Designing a minibinder against barstar

The target was barstar, the barnase inhibitor, from Zymobacter palmae.

Target sequence: MSIAIIEGKAIEKEKDVYVQVASQIDFGVGYGYNYHAFLDRLGYDLERPIHIVWKDHAVSKDVLGRDFDRLVDLMEQIKRDDERFCPEGERFTFSLE

Starting binder sequence: VNMEEFIYAYLAELIDDGDDDEAALRRRAYSDRAAVFRAYMRLAPGLPIGETWRQFRREYNRIFRELLRRRRQQ

Folding the sequences together gives this model.
């Protein structure tokens, strides 16, 4: 089980999300700390189960604007694909708190 | 049906017919991923879905990144 907590009050820019998650889940060598690398790891490369908790997400939404929405949409699509094709307990999931 | 060959055929066509914009190619490849997997499973019935999806995710991304890399080097 890989778990990461995003501290929403500490997010000042998009890269802070990539840094926080990679400090808690091993994203492997060559991780570029950007949107595409985040998609590559979470959507394609990493073993399940994975769970991400975005604490105080509303603060992050205010700071990041459309970039927040894009990241949530990405994670939602990954979650939905795993719900279709993976058994429970072997899925990517996430929570907005 | 060989998973790598199936994926390669699809992604090579997507990249050859697609926009020069790599961001647009990445969005399209990711958007199509689930449908391509379902098409593969119809040709390979009886494979365990969860394990096959795990393999497919990795092979799909690996092949896509390789094809993009080759395109950049033209």
């Amino acid at each position: 089980m890989s778990i990461a907590i995003i501290e929403g009050k500490a997010i000042e820019k998009e890269k802070d999300v990539y840094v926080q998650v990679a400090s808690q889940i091993d994203f492997g060598v060559g991780y570029g700390y950007n949107y595409h690398a985040f998609l590559d790891r979470l959507g394609y490369d990493l073993e399940r189960p994975i769970h991400i908790v975005w604490k105080d997400h509303a603060v992050s939404k205010d700071v990041l604007g459309r970039d927040f929405d894009r990241l949530v949409d990405l994670m939602e699509q990954i979650k939905r694909d795993d719900e279709r094709f993976c058994p429970e307990g072997e899925r990517f999931t996430f929570s907005l708190e | 049906v060989n998973m790598e060959e199936f994926i390669y055929a699809y992604l090579a066509e997507l990249i050859d017919d697609g926009d020069d914009d790599e961001a647009a190619l990445r969005r399209r490849a990711y958007s199509d991923r689930a449908a391509v997997f379902r098409a593969y499973m119809r040709l390979a019935p009886g494979l365990p879905i969860g394990e096959t999806w795990r393999q497919f995710r990795r092979e799909y991304n690996r092949i896509f990144r390789e094809l993009l890399r080759r395109r950049r080097q033209q």

Every structure and every effect on binding described here was inferred by computation, and none was observed in an experiment.

Design 1. We begin with A34L, in the binder's second helix, where the alanine rested against the target's F85. In the A34L variant, predicted recognition of the target was poorer than in the incumbent, our best design so far, which at this point was the starting sequence. The complex could not be modelled with confidence, so there were no new contacts to inspect. Leucine may have been too bulky for the spot, but that was only a guess. The alanine stayed.

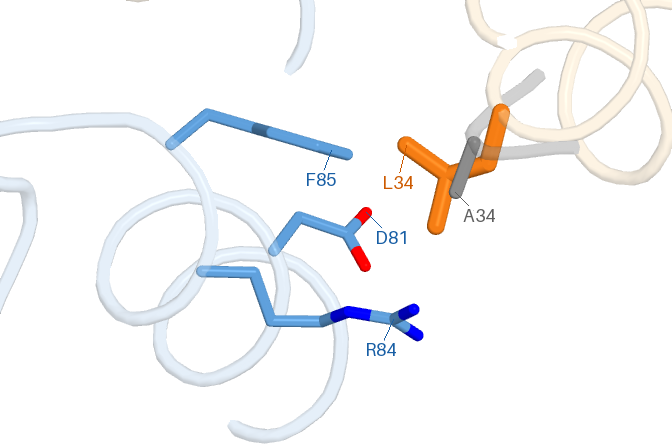
A34L is shown with the target's D81, R84 and F85, with the old side chain in gray, the new one in orange and target residues in blue, as in all the close-ups. The close-ups each come from a single predicted structure, whose polar contacts are dashed; the discussion ignores those that don't recur across predictions.

Design 2. R65D reversed a charge in the binder's third helix, where the arginine lay near another positive residue, the target's R41. This change was predicted to weaken binding. The aspartate found itself close to the target's D40, and the binder's R57 lost its hydrogen bonds to the backbone of target residues Y44 and L46. With both charges present on this patch of the target, the reversal seemed to have traded one repulsion for another. We kept R65.

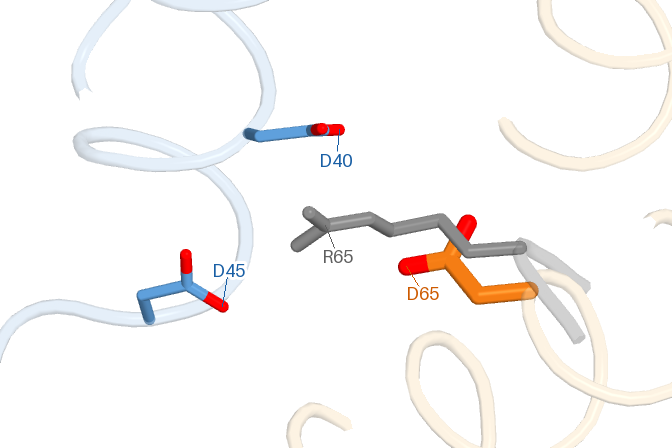
R65D is shown with the target's D40 and D45.

Design 3. Also in the third helix, R58K replaced an arginine that formed a salt bridge with the target's E47 and a hydrogen bond to the backbone of its D45. Once R58K was introduced, the design became a tighter binder in the prediction. Lysine preserved the salt bridge and gave up the backbone bond. That suggested the positive charge was the useful feature here, although the contacts did not explain why lysine did better. This design became the incumbent.

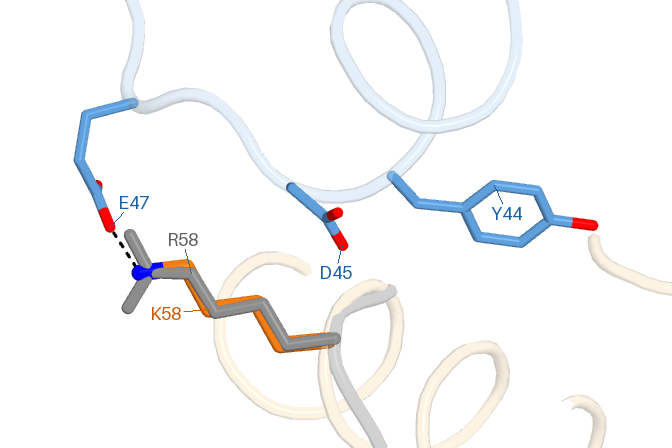
R58K is shown with the target's Y44, D45 and E47.

Design 4. A34L came up again, now alongside K58, replacing the alanine that lay against the target's F85. With the change made, the binder was expected to grip the target more loosely than the incumbent did. This time we could see the leucine, touching the target's D81 and F85, and we could see what its neighbours had lost. The binder's R33 no longer bonded to the backbone of target G43, its R38 had come off F85, and its W53 had come off D81. The larger side chain probably wedged a close-fitting region apart, and it was set aside.

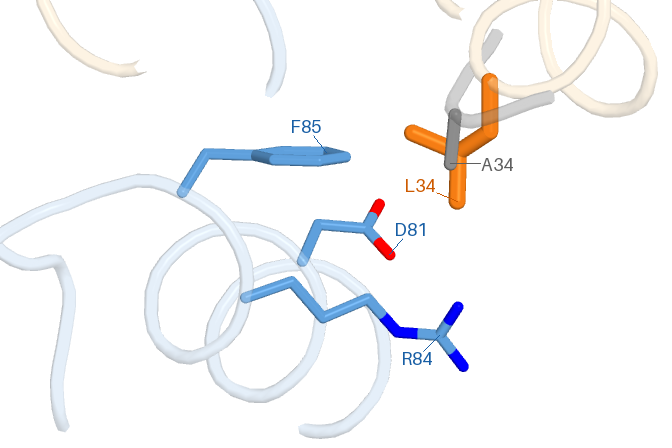
A34L is shown on the K58 background with the target's D81, R84 and F85.

Design 5. One turn further along the second helix, F37M replaced a phenylalanine that also leaned on the target's F85. Relative to the incumbent, F37M did not appreciably alter the computed association with the target. Methionine made the same contact, so a flexible hydrophobic chain could apparently stand in for the aromatic ring. With nothing gained, F37 remained.

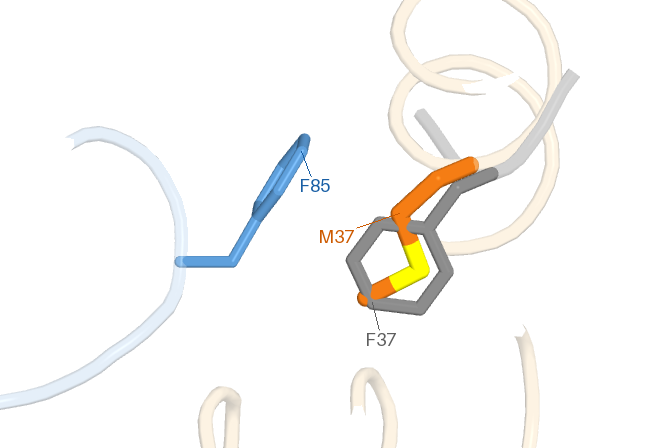
F37M is shown with the target's F85.

Design 6. R54L lay in the third helix, where the arginine ran against the target's loop residue E47 and formed a salt bridge with it. In this variant, modelled recognition of the target was far poorer. Leucine made no lasting contact with the target, and the binder's adjacent W53 lost its hydrogen bond to target D82. A shorter, uncharged side chain cannot pair with a glutamate as arginine does, which probably accounted for much of the loss. R54 was retained.

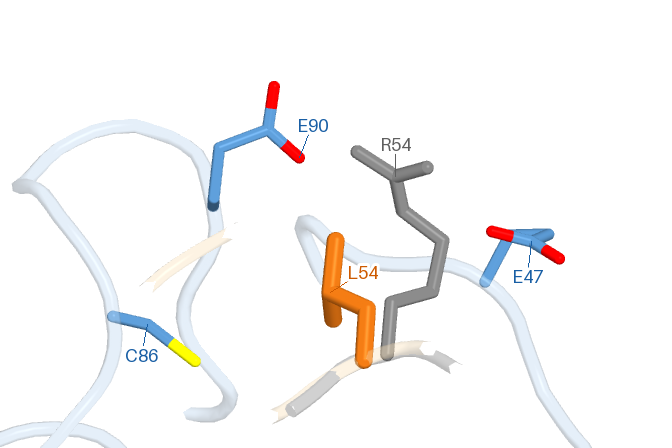
R54L is shown with the target's E47, C86 and E90.

Design 7. Further down that helix, N61S shortened an asparagine that touched the target's Y44 and hydrogen-bonded to its D45. The prediction was that N61S weakened binding. Serine still touched Y44 but made no bond to D45, while the binder's R33 picked up a contact with target G43. Perhaps serine was too short to keep the bond, and in this setting nothing made up for it. The incumbent stood.

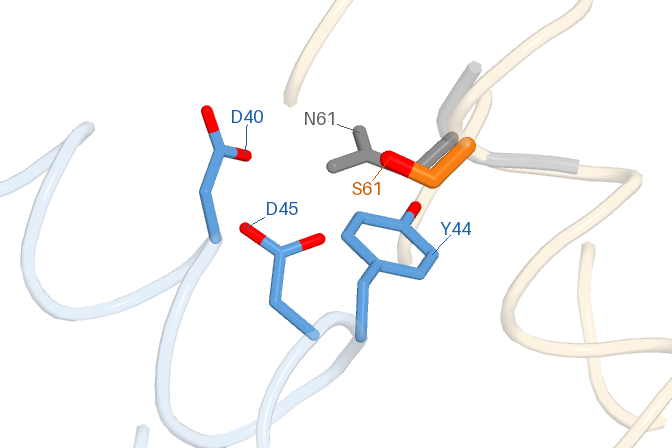
N61S is shown with the target's D40, Y44 and D45.

Design 8. R57F replaced a third-helix arginine that lay against the target's Y44 and hydrogen-bonded to the backbone of both Y44 and L46, while sitting near the like charge of target R48. With R57F introduced, the design became a much weaker predicted binder. No reliable arrangement of the complex emerged, so we had only chemistry to go on. A phenyl ring has no donors to offer backbone carbonyls, and those bonds were plausibly worth much more than any relief from repulsion. The arginine stayed.

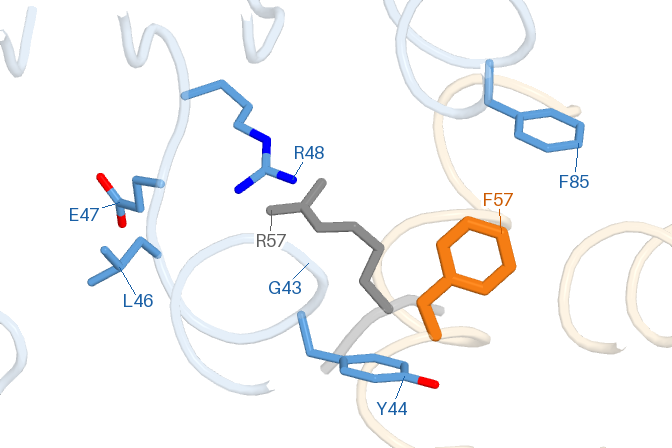
R57F is shown with the target's G43, Y44, L46, E47, R48 and F85.

Design 9. Back in the second helix, R38E reversed the charge of an arginine that touched the target's F85 and sat close to its positively charged R84. Once R38E was made, the binder was predicted to hold the target more tightly than the incumbent did. Glutamate kept the contact with F85 and formed a salt bridge with R84. The likely reason for the gain was that a repulsion had become an attraction at no cost in packing. E38 joined K58 in the new incumbent.

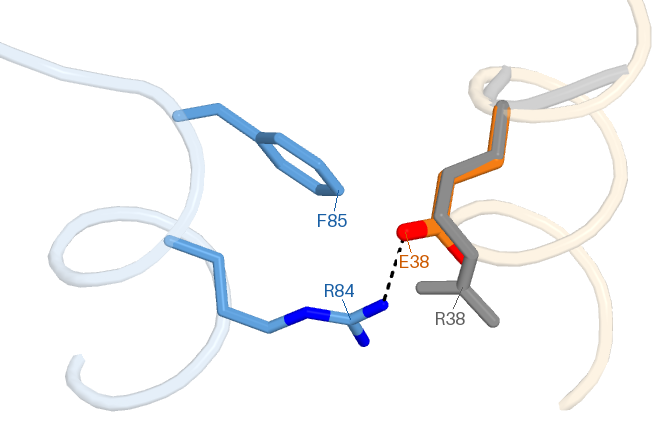
R38E is shown with the target's R84 and F85.

Design 10. R33E was the same reversal elsewhere in that helix. This arginine formed a salt bridge with the target's D81, hydrogen-bonded to the backbone of its G43 and lay against its Y44. Relative to the incumbent, R33E greatly weakened the modelled association. Glutamate touched Y44 and hydrogen-bonded to it, but the links to D81 and G43 were gone. The disturbance also spread. The binder's R54 switched from target E47 to E90, its R57 left the backbone of Y44 and L46 for target D82, and its Y30 bonded to the backbone of target I78. R33 therefore seemed to help hold the whole interface in register, and we kept it.

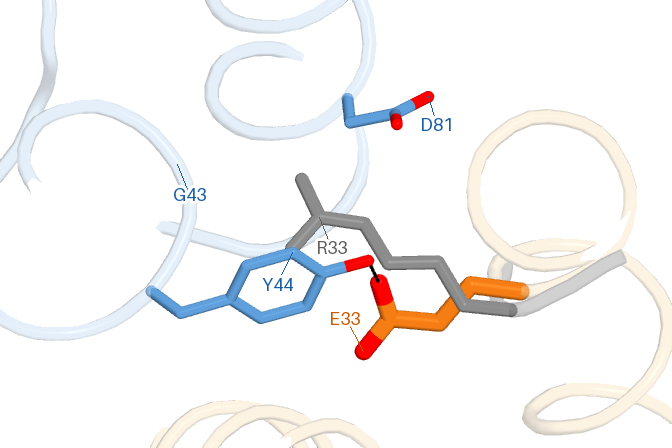
R33E is shown with the target's G43, Y44 and D81.

Design 11. Here two second-helix changes came together, A29H and R33E. The alanine only grazed the target's Y44, while the arginine engaged target residues G43, Y44 and D81. In the double variant, predicted recognition was far poorer. Histidine likewise just brushed Y44, and the glutamate, still against Y44, now sat near the like charge of D81. The binder's Y30 and Y60 both lost contact with Y44, and its N61 moved its hydrogen bond from target D45 to D40. R33E had done comparable harm alone, so it was the likely cause, and histidine offered no evident rescue. Neither change was kept.

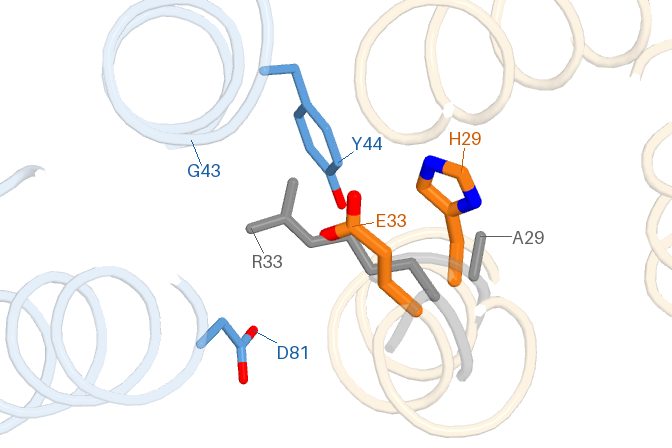
R33E and A29H are shown with the target's G43, Y44 and D81.

Design 12. Y30F removed the hydroxyl from a second-helix tyrosine nestled among the target's L39, Y44, L74 and Q77. This change strengthened computed binding to the target. Phenylalanine kept all those neighbours and also reached target I78, and the binder's R33 settled against target G43. The pocket was largely hydrophobic, and a hydroxyl is costly to bury without a partner, so the plain ring probably suited it better. F30 was carried into the new incumbent.

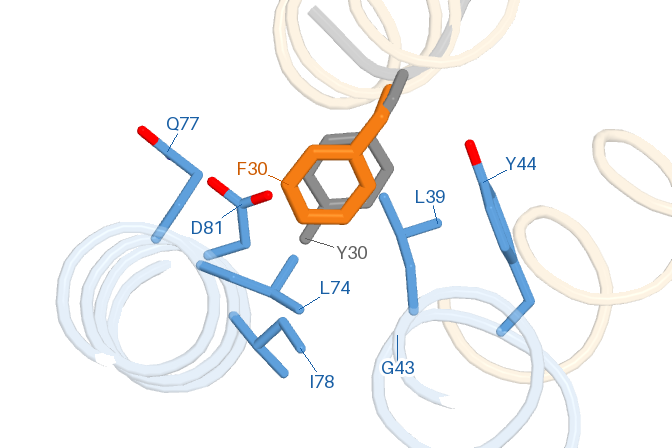
Y30F is shown with the target's L39, G43, Y44, L74, Q77, I78 and D81.

Design 13. Earlier in the second helix, R27H replaced an arginine that had no persistent contact with the target. Once R27H was introduced, the design was predicted to be neither a tighter nor a weaker binder. Histidine found no lasting partner either, so presumably little was lost or gained. The incumbent was unchanged.

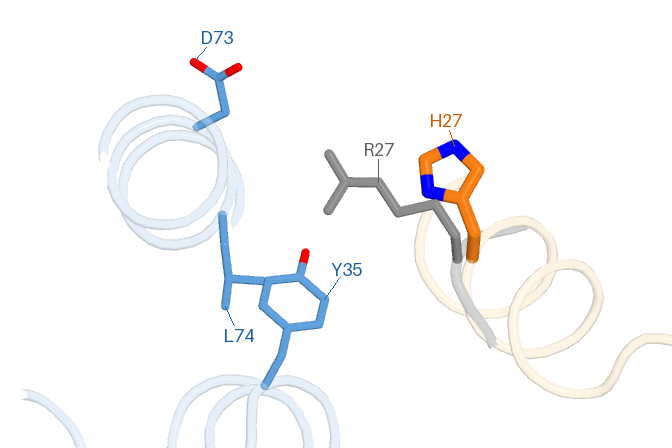
R27H is shown with the target's Y35, D73 and L74.

Design 14. Next door, R26V replaced an arginine that rested on the target's H36. With this change, the binder was expected to grip the target about as tightly as the incumbent did. Valine touched both H36 and target L39, and the binder's N61 and R65 formed a hydrogen bond and a salt bridge, respectively, with target D40. The contacts did not explain why these additions brought no benefit. R26 stayed.

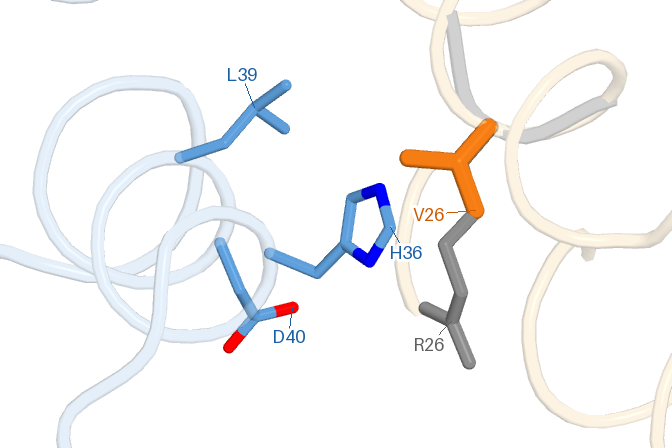
R26V is shown with the target's H36, L39 and D40.

Design 15. R27D and N61G were made together, one in the second helix and one in the third. The arginine had no regular partner, while the asparagine touched the target's Y44 and bonded to its D45. Relative to the incumbent, the pair strengthened the predicted association. Aspartate formed a hydrogen bond with target H36, whereas glycine only skimmed Y44 and lost the bond to D45. Elsewhere, the backbone of the binder's F30 bonded to Y44, its R33 packed against target D81, and its R65 against target D40. The new bond may have helped, and removing a side chain altogether may have let the helices settle closer in a way serine had not. Neither change was tried alone, so we could not divide the credit. Both entered the new incumbent.

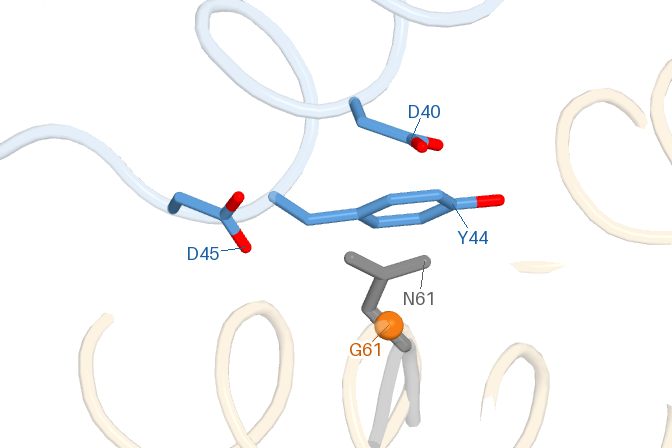
N61G is shown with the target's D40, Y44 and D45.

Design 16. A23L enlarged a second-helix alanine that made only glancing contact with the target's H36. In the A23L variant, modelled recognition was essentially unchanged. Leucine packed against H36, and the binder's R26 gained a salt bridge with target D40. This edge of the interface apparently had room for a larger side chain without rewarding it, and A23 remained.

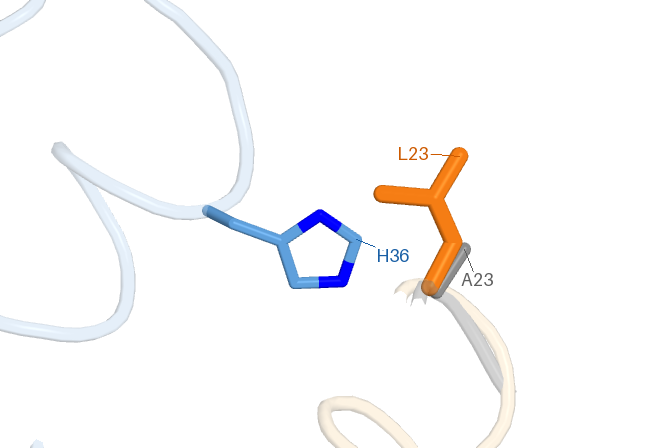
A23L is shown with the target's H36.

Design 17. A34Y in the second helix was combined with R65L in the third. The alanine lay against the target's F85. The arginine, though still near target R41, by now packed on target D40 and formed salt bridges with D40 and D45. Together the changes were predicted to weaken binding sharply. Tyrosine touched the target's R84 and F85 and hydrogen-bonded to R84, but leucine hardly reached D40 and the salt bridges vanished. The binder's R26 gained a bridge to D40, while its R33 lost its hold on target G43 and its packing on D81. Crowding at position 34, as suspected with leucine there, and the lost charge at 65 could both have contributed. Neither change was adopted.

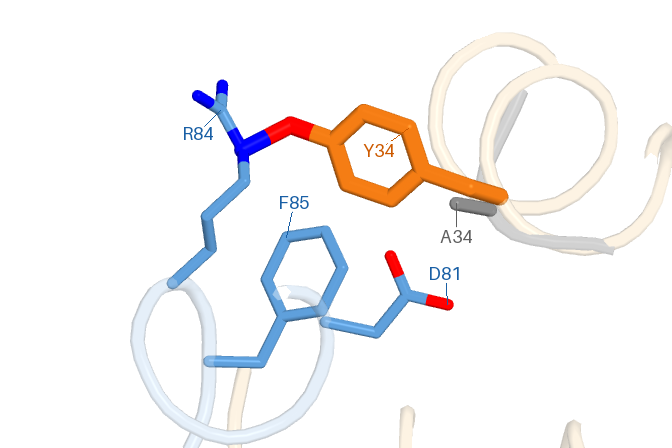
A34Y is shown with the target's D81, R84 and F85.

The best binder overall was design 15, which carried R27D, Y30F, R38E, R58K and N61G. Its interface was modelled with confidence, and its predicted binding was far better than that of the starting sequence.

Final binder sequence: VNMEEFIYAYLAELIDDGDDDEAALRDRAFSDRAAVFEAYMRLAPGLPIGETWRQFRKEYGRIFRELLRRRRQQ

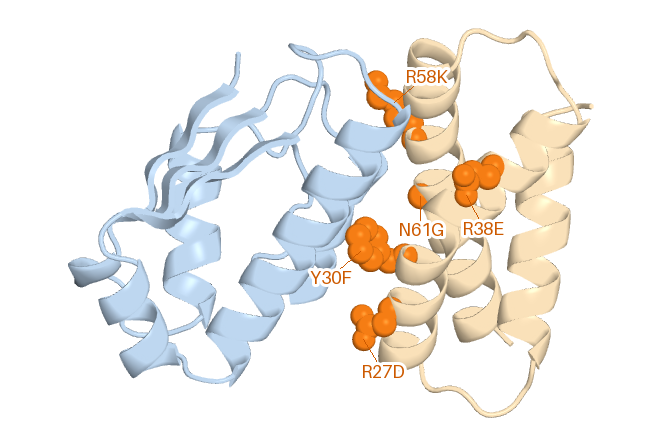
The whole final complex is shown with the target in pale blue, the binder in pale orange and the side chains that differ from the start as orange spheres.

So what did this target want from a binder? The predictions favored hydrophobic packing in two places. One was the pocket formed by the target's L39, Y44, L74, Q77 and I78, which preferred phenylalanine to tyrosine at binder position 30. The other was the target's F85, surrounded by a small alanine at binder position 34, phenylalanine or methionine at 37, and the untested I49 and W53.

Around these, the predictions favored charges matched to their local partners. Arginine at binder positions 33 and 57 tied down the target's backbone at G43, Y44 and L46, with R33 also pairing with target D81. Arginine at 54 and lysine at 58 faced the target's E47, arginine at 65 faced its D40 and D45, and glutamate at 38 met its R84. Aspartate at binder position 27 and glycine at 61 were favored as a pair, while the changes tried at 23 and 26 made little difference.

The predictions argued against bulk at binder position 34, acidic residues at 33 or 65, hydrophobic replacements for R54 or R57, and serine at 61. A nearby like charge was not reason enough to remove an arginine. Doing so helped at 38, where the replacement kept the packing and gained a partner, but was disfavored at 57 and 65.